# Side-chain edits to a minibinder against L-fuculose phosphate aldolase FucA

The starting binder, a 70-residue minibinder, covered a loop-rich surface of FucA from Pseudomonadota, where an exposed proline lay among charged side chains. All structures and binding effects below were computed, and none was tested experimentally.

Target sequence: MTQDTTATRQSIIDGCLWMERVGLNQGTSGNISVRVESGLLITPSAVPYAKMTPAMICKIPLHGPPAADQQPSTEWQFHQSVLQARPDVDAVVHAHPANATAIAIQRRSIAAVHYMVAAFGGSNVPCTGYALFGSDALSVMVADAVKHRHGCLLANHGALTVGDTLDRALWRMQELENLARVMLLAEQSGTPVILSDADIAETLASFQGYGVRNTDP

Starting binder: SIFDDFKDFLMELHDEFGEKFYEPTRRYVNMLRRYRRGDNPEEDRRELLEFIAAILEEYPDEVAEVLRSQ

The predicted pose of the binder on its target:
């Protein structure tokens, strides 16, 4: 049970700074949320990461709009919608990584070009349609896209990933961008050979078996 | 692990029966996260097992339905 603490708020800020440092995001365009007992913590609107403090992190309810004294990210609605759709998710990360965004501009999914696609829960990373940032329509499409996947592309916009921890959601954002880069490079030299649903299912089973043995006392 | 398997099973219950399994899934995920931190492993393990048993006892028809669809 994640608590609203200065440490939790700082971890959100550290995640933003890390994404900027490794090239997953620039300026103020990305946003992060973490589920807490009474709702979610989310990055504020229009604050540069280098100036962000724990006091500036917003707390909003899981249902309904932010309180009038909170100025969360303008994209707070799809963070809320994702957490409402996924009771097993504790963190939502949104960024504009260049390669993932390039594919999102083409409005297509990331196909099973590499076995690590399985880290997203199935044979692809889906792409939503286009809707205005911060809109109700976008929030509905994003929640639908991640009902059975751990990330998605947002058409002509960027990418979103989820996790049972903030660290896992951040790891998935980097992995999503790695997959996007590899797909674009492979397409420059020909038609990629796409892994089958059976290949991906076998990979998912292998991940669960490996994780179980590594965590046994 | 058996605990990760049950998390997946709760998500299947949530997918099929919706709102009634939202809060149970939230509670289980929080218990599992606490267990993974390892501060009180024996107590946290016992609580997880008790919770699993309680779900199976409270929702026998729903559990049976998901098991049949497997």
């Amino acid at each position: 049970m994640t608590q609203d603490t200065t440490a939790t708020r700082q971890s959100i800020i550290d995640g933003c700074l890390w994404m900027e440092r490794v090239g997953l995001n620039q300026g103020t365009s990305g946003n992060i949320s973490v589920r807490v007992e009474s709702g979610l913590l989310i990055t504020p609107s229009a604050v540069p990461y280098a100036k962000m403090t724990p006091a500036m992190i917003c707390k909003i309810p899981l249902h309904g709009p932010p309180a009038a004294d909170q100025q969360p990210s303008t994209e707070w609605q799809f963070h809320q919608s994702v957490l409402q759709a996924r009771p097993d998710v504790d963190a939502v990360v949104h960024a504009h990584p260049a390669n993932a965004t390039a594919i999102a501009i083409q409005r297509r999914s990331i196909a099973a070009v590499h076995y690590m696609v399985a880290a997203f829960g199935g044979s692809n990373v889906p792409c939503t349609g286009y809707a205005l940032f911060g809109s109700d329509a976008l929030s509905v499409m994003v929640a639908d896209a991640v009902k059975h996947r751990h990330g998605c592309l947002l058409a002509n916009h960027g990418a979103l990933t989820v996790g049972d921890t903030l660290d896992r959601a951040l790891w998935r954002m980097q992995e999503l961008e790695n997959l996007a880069r590899v797909m674009l490079l492979a397409e420059q030299s020909g038609t990629p050979v796409i892994l089958s649903d059976a290949d991906i299912a076998e990979t998912l089973a292998s991940f669960q078996g490996y994780g179980v043995r590594n965590t046994d006392p | 692990s058996i605990f990760d398997d049950f998390k997946d099973f709760l998500m299947e219950l949530h997918d099929e029966f919706g709102e009634k399994f939202y809060e149970p899934t939230r509670r289980y995920v929080n218990m599992l996260r606490r267990y993974r931190r390892g501060d009180n492993p024996e107590e946290d393990r016992r609580e997880l097992l008790e919770f699993i048993a309680a779900i199976l006892e409270e929702y026998p028809d729903e559990v049976a339905e998901v098991l049949r669809s497997q």

The binder's first two helices met target P87 and its neighbours D88 and D90, with target L62, Q84 and K147 on the flanks. Each candidate was made from, and compared with, the best design so far, called the reference.

## 1. M11G

The M11G variant was thought to leave the binder far less able to bind. In helix 1, M11 had rested against target P87 and D88; with glycine, no reliable complex emerged. Glycine removes that cover and tends to destabilize helices, and either effect could have contributed.

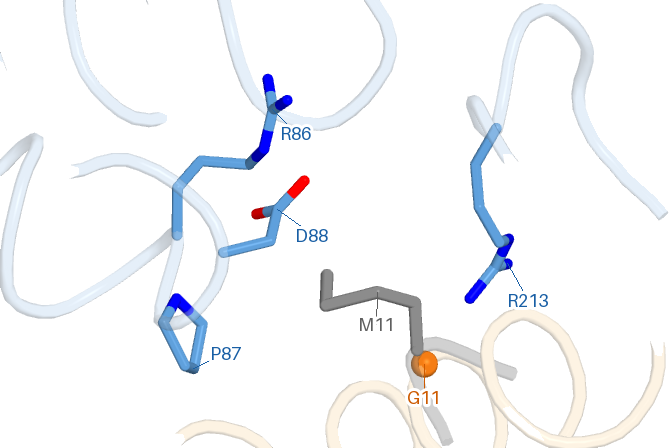
M11G near target R86, P87 and D88, with the old side chain gray, the new one orange and target residues blue. In every panel, a dashed line is a polar contact in that particular model; the text goes by what most predictions agree on, which may be fewer bonds.

## 2. T25R

After T25R, the binder likely bound much more loosely. T25, in helix 2, had lain against target P87, whereas the variant could not be placed with confidence. A long, charged arginine probably did not fit there.

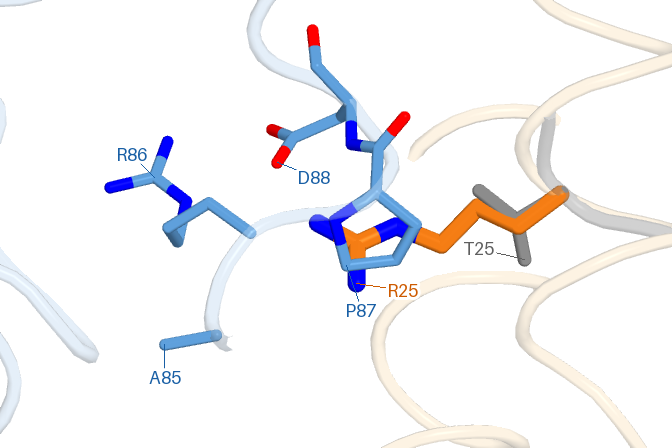
T25R near target P87 and D88, with the variant laid onto the earlier design's pose.

## 3. M11Q, R26N and V29T

All told, this variant was predicted to bind far more weakly. Binder M11 and V29 had given nonpolar cover to target D88, while R26 had formed a salt bridge with target D90 and a hydrogen bond to the P87 backbone. The neutral, polar replacements yielded no dependable binding mode, and their effects could not be separated.

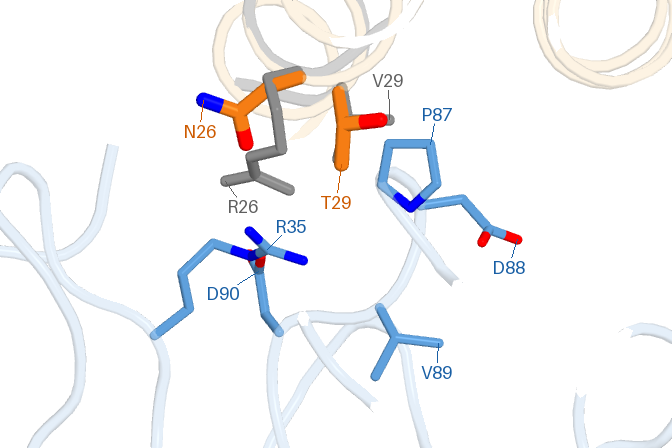
R26N and V29T near target R35, P87, D88 and D90, with the variant laid onto the earlier design's pose.

## 4. Y22F

When Y22F was introduced, the modelled complex was tighter. In helix 2, Y22 had hydrogen-bonded to target R35 and the L83 backbone. Phenylalanine gave up those bonds but kept the ring against target L62, Q84 and P87, suggesting that the hydroxyl had not repaid the cost of shedding its water. This candidate became the reference.

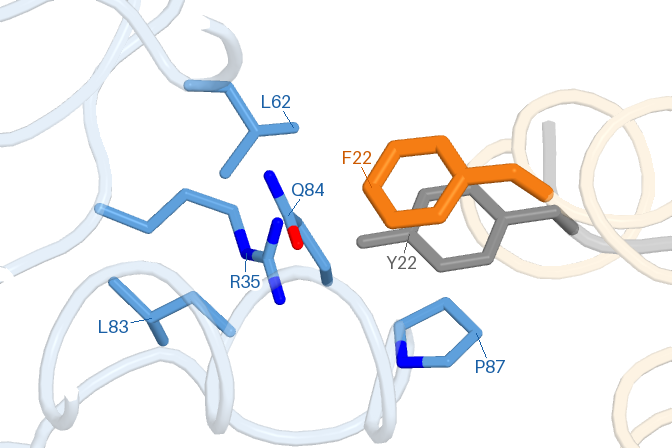
Y22F among target R35, L62, L83, Q84 and P87.

## 5. F22N

The F22N variant was expected to be less able to bind. Asparagine lost the ring's contact with target L62 and only grazed Q84 and P87. It was probably too small and polar for this patch.

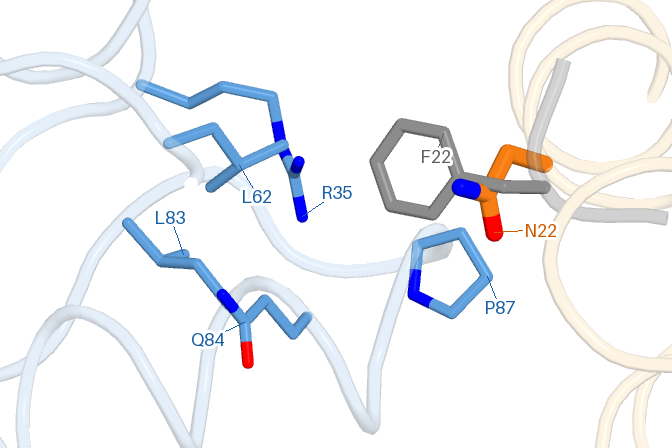
F22N near target L62, Q84 and P87.

## 6. M11R, F22L and V29N

After these edits, the binder likely bound far more loosely. Binder M11, F22 and V29 had supplied nonpolar contacts around target P87 and D88, and the variant found no convincing placement. Arginine might have been repelled by target R86, but no edit could be blamed individually.

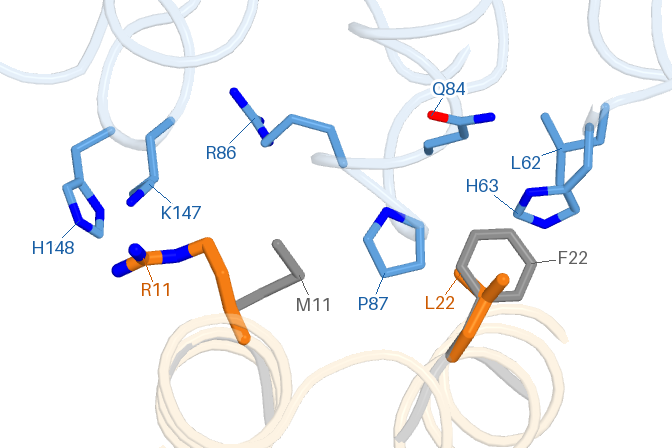
F22L and M11R near target L62, Q84, R86 and P87, with the variant laid onto the earlier design's pose.

## 7. D15W

Overall, the D15W variant was predicted to bind more strongly. In the reference, D15 of helix 1 had simply leaned on target K147. Tryptophan lay against both K147 and H148 and hydrogen-bonded to the target's A85 backbone, while binder K7 gained a salt bridge with target D88. The indole's broad face and NH donor plausibly suited this site. D15W joined Y22F in the reference.

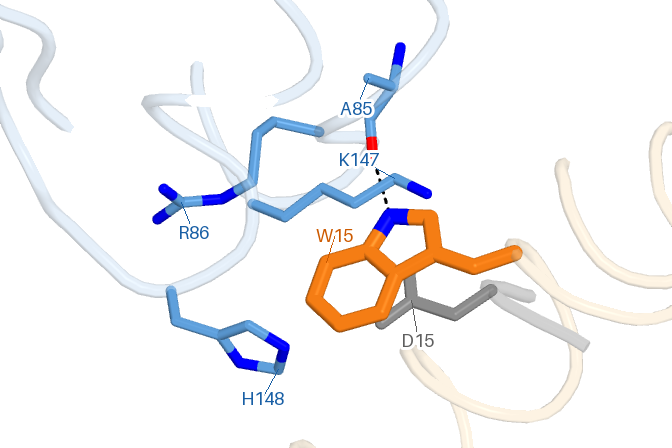
D15W beside target A85, K147 and H148.

## 8. T25R

When T25R was introduced into the updated reference, the computed complex was much weaker. Threonine's contact with target P87 again gave way to an uncertain placement, so the improvements elsewhere had not made arginine acceptable.

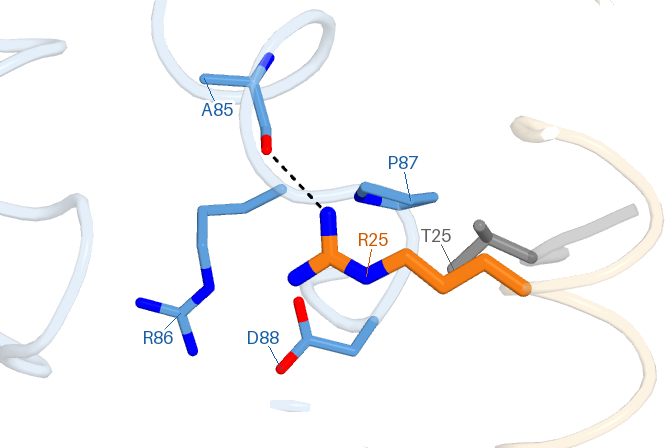
T25R near target A85, R86, P87 and D88.

## 9. H14M, R26M and R33N

This variant was thought to be much less able to bind. Binder H14 had touched target P87 and hydrogen-bonded to the Q84 backbone, while R26 and R33 had paired with target D90. No credible complex remained. Losing the charges facing D90 could have mattered, but was confounded with losing the histidine.

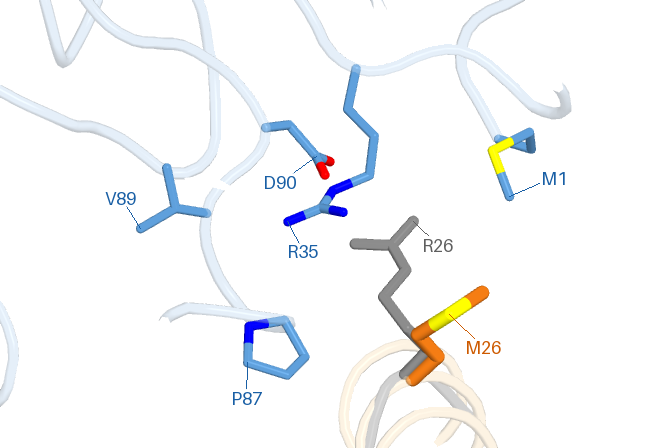
R26M near target R35, P87 and D90, with the variant laid onto the earlier design's pose.

## 10. H14V

After H14V alone, the binder likely bound much more loosely, and its position became uncertain. Valine's short, branched side chain could not reproduce histidine's hydrogen bond to the target's Q84 backbone, and presumably covered P87 less well.

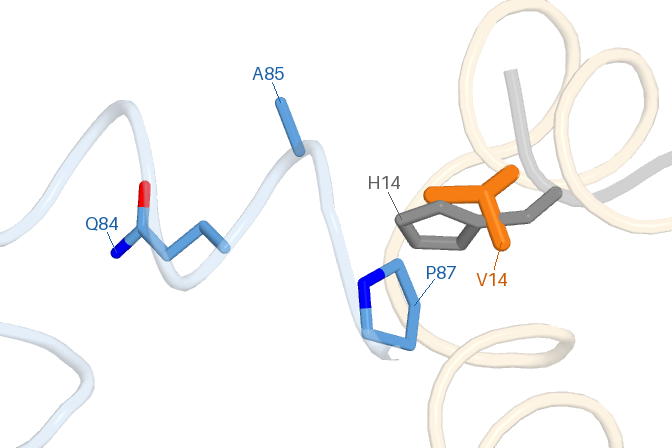
H14V near target Q84, A85 and P87.

## 11. D4R, P24D and R36K

Taken together, these edits were predicted to strengthen binding. Binder D4 had only brushed target Q208, and R36 had only brushed target D216. Both R4 and K36 formed salt bridges with D216, near the target's C terminus. Position 24 made no lasting target contact before or after, although replacing proline may have steadied helix 2. No single edit could be credited, and all three entered the reference.

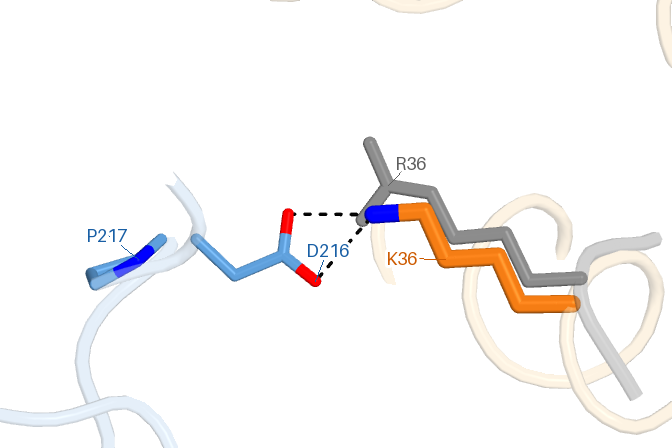
R36K beside target D216 and P217.

## 12. T25V

When T25V was introduced, the modelled complex was far weaker. The binder shifted, and valine kept no stable contact with the target, whereas threonine had touched P87. Binder K7 and R33 also lost their bonds to target D88. Because valine and threonine are similar in size, the hydroxyl may have mattered, but the contacts did not explain how.

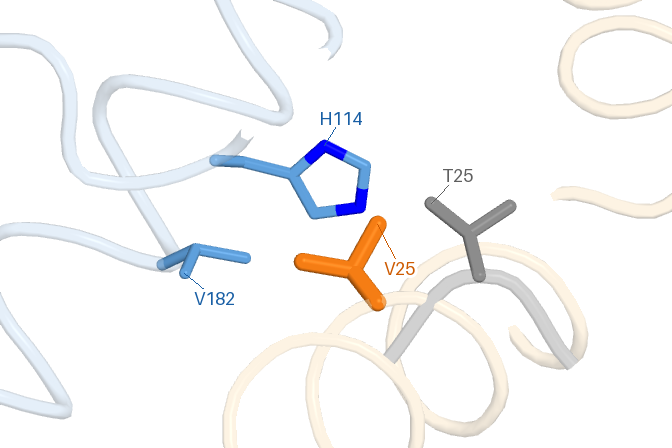
T25V near target H114 and V182, with the old binder laid onto the new pose.

## 13. R4D, W15D and F22V

This variant was expected to be far less able to bind. The edits removed R4's partnership with target D216, the indole against target K147 and H148, and the ring against target L62. No trustworthy complex emerged. Earlier designs had docked with D4 and D15, which cast suspicion on F22V without isolating it.

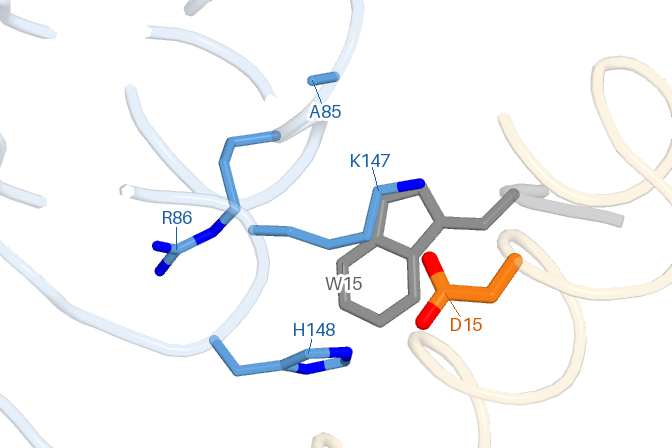
W15D near target A85, K147 and H148.

## 14. F22I

After F22I, the binder likely bound far more loosely. Phenylalanine had spanned target L62, Q84 and P87, but isoleucine held no consistent contact. Hydrophobicity alone appeared insufficient, and the reach and flat face of an aromatic ring probably mattered.

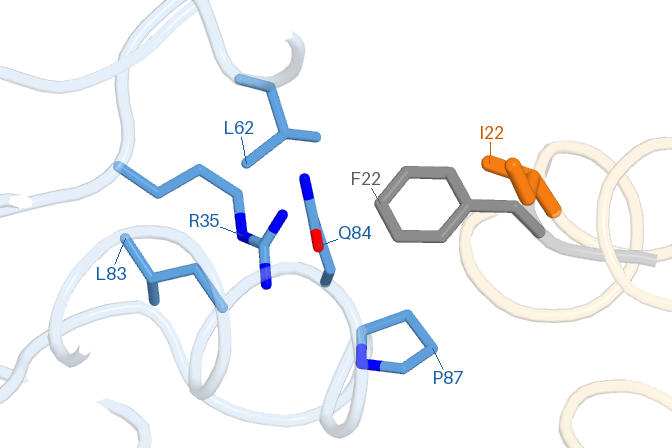
F22I near target L62, Q84 and P87.

## 15. R4Q

On balance, the R4Q variant was predicted to bind about as well as the reference. Glutamine only skimmed target D216 where arginine had formed a salt bridge, while binder K7 gained packing against target D88. That bridge therefore seemed dispensable, and the reference retained R4.

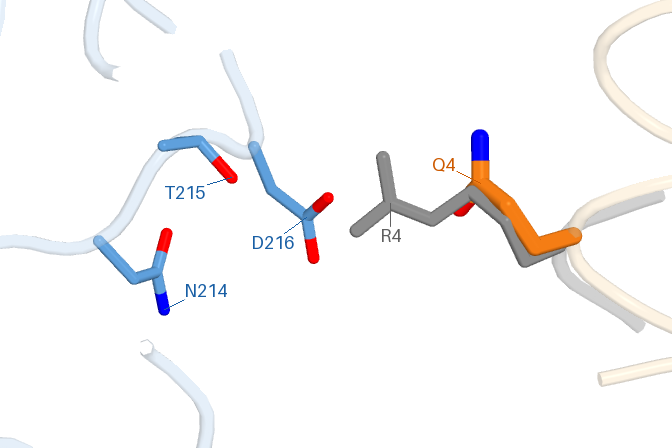
R4Q near target N214, T215 and D216.

## 16. E12Y

When E12Y was introduced, the computed complex was essentially no different. In helix 1, tyrosine settled against target H148, which glutamate had scarcely reached. This added contact, probably peripheral, brought no clear benefit, and the edit was not kept.

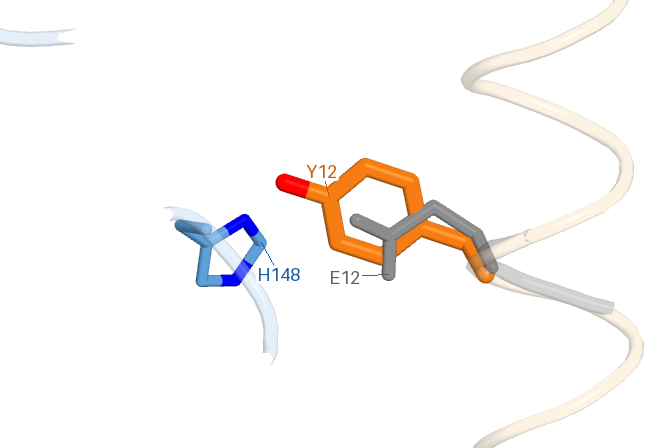
E12Y beside target H148.

## 17. H14Y

The H14Y variant was thought to be about as able to bind as the reference. Tyrosine preserved the hydrogen bond to the target's Q84 backbone and the P87 contact, and also touched A85. Elsewhere, binder E19 lost its hydrogen bond to target H63, and F22 lost contact with target Q84. Gains and losses may have cancelled, and H14 stayed.

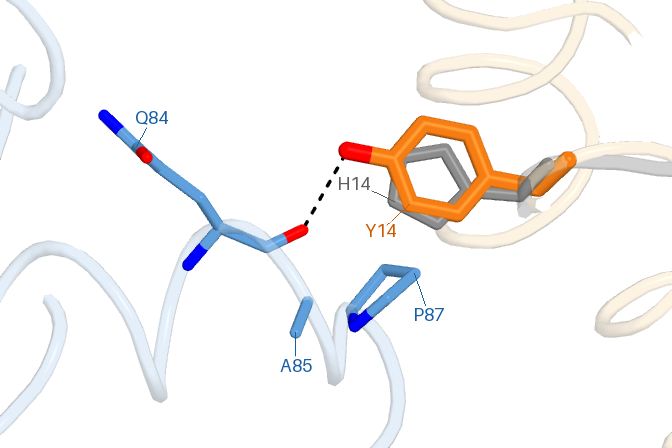
H14Y beside target Q84, A85 and P87.

## The final design

Candidate 11, carrying D4R, D15W, Y22F, P24D and R36K, was best overall. It had a confidently modelled interface and was predicted to bind far better than the starting design.

Final binder: SIFRDFKDFLMELHWEFGEKFFEDTRRYVNMLRRYKRGDNPEEDRRELLEFIAAILEEYPDEVAEVLRSQ

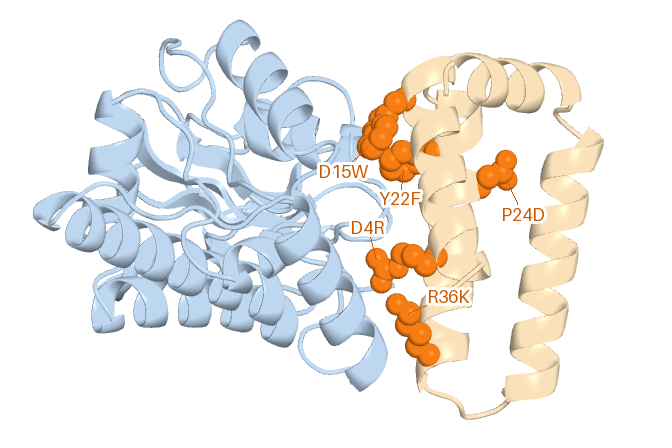
The final complex, with the target pale blue, the binder pale orange and side chains that differ from the start shown as orange spheres.

## What the predictions favored

The predictions favored enclosing target P87 with binder M11, H14, F22 and T25. Position 22 called for an aromatic ring, preferably phenylalanine, and position 14 for a ring able to hydrogen-bond, either histidine or tyrosine. Methionine at 11 and threonine at 25 were best left alone, while tryptophan at 15 usefully extended the interface to target A85, K147 and H148.

Around this core, the favored design kept V29 against target D88 and set positive charges opposite the target's aspartates: K7 at D88, R26 and R33 at D90, and R4 and K36 at D216. None of these was shown to be individually necessary, and R4 appeared replaceable.

The models argued against glycine at 11, valine at 14, asparagine or isoleucine at 22, and arginine or valine at 25. Every candidate that replaced several residues around target P87 at once was also predicted to bind far more weakly.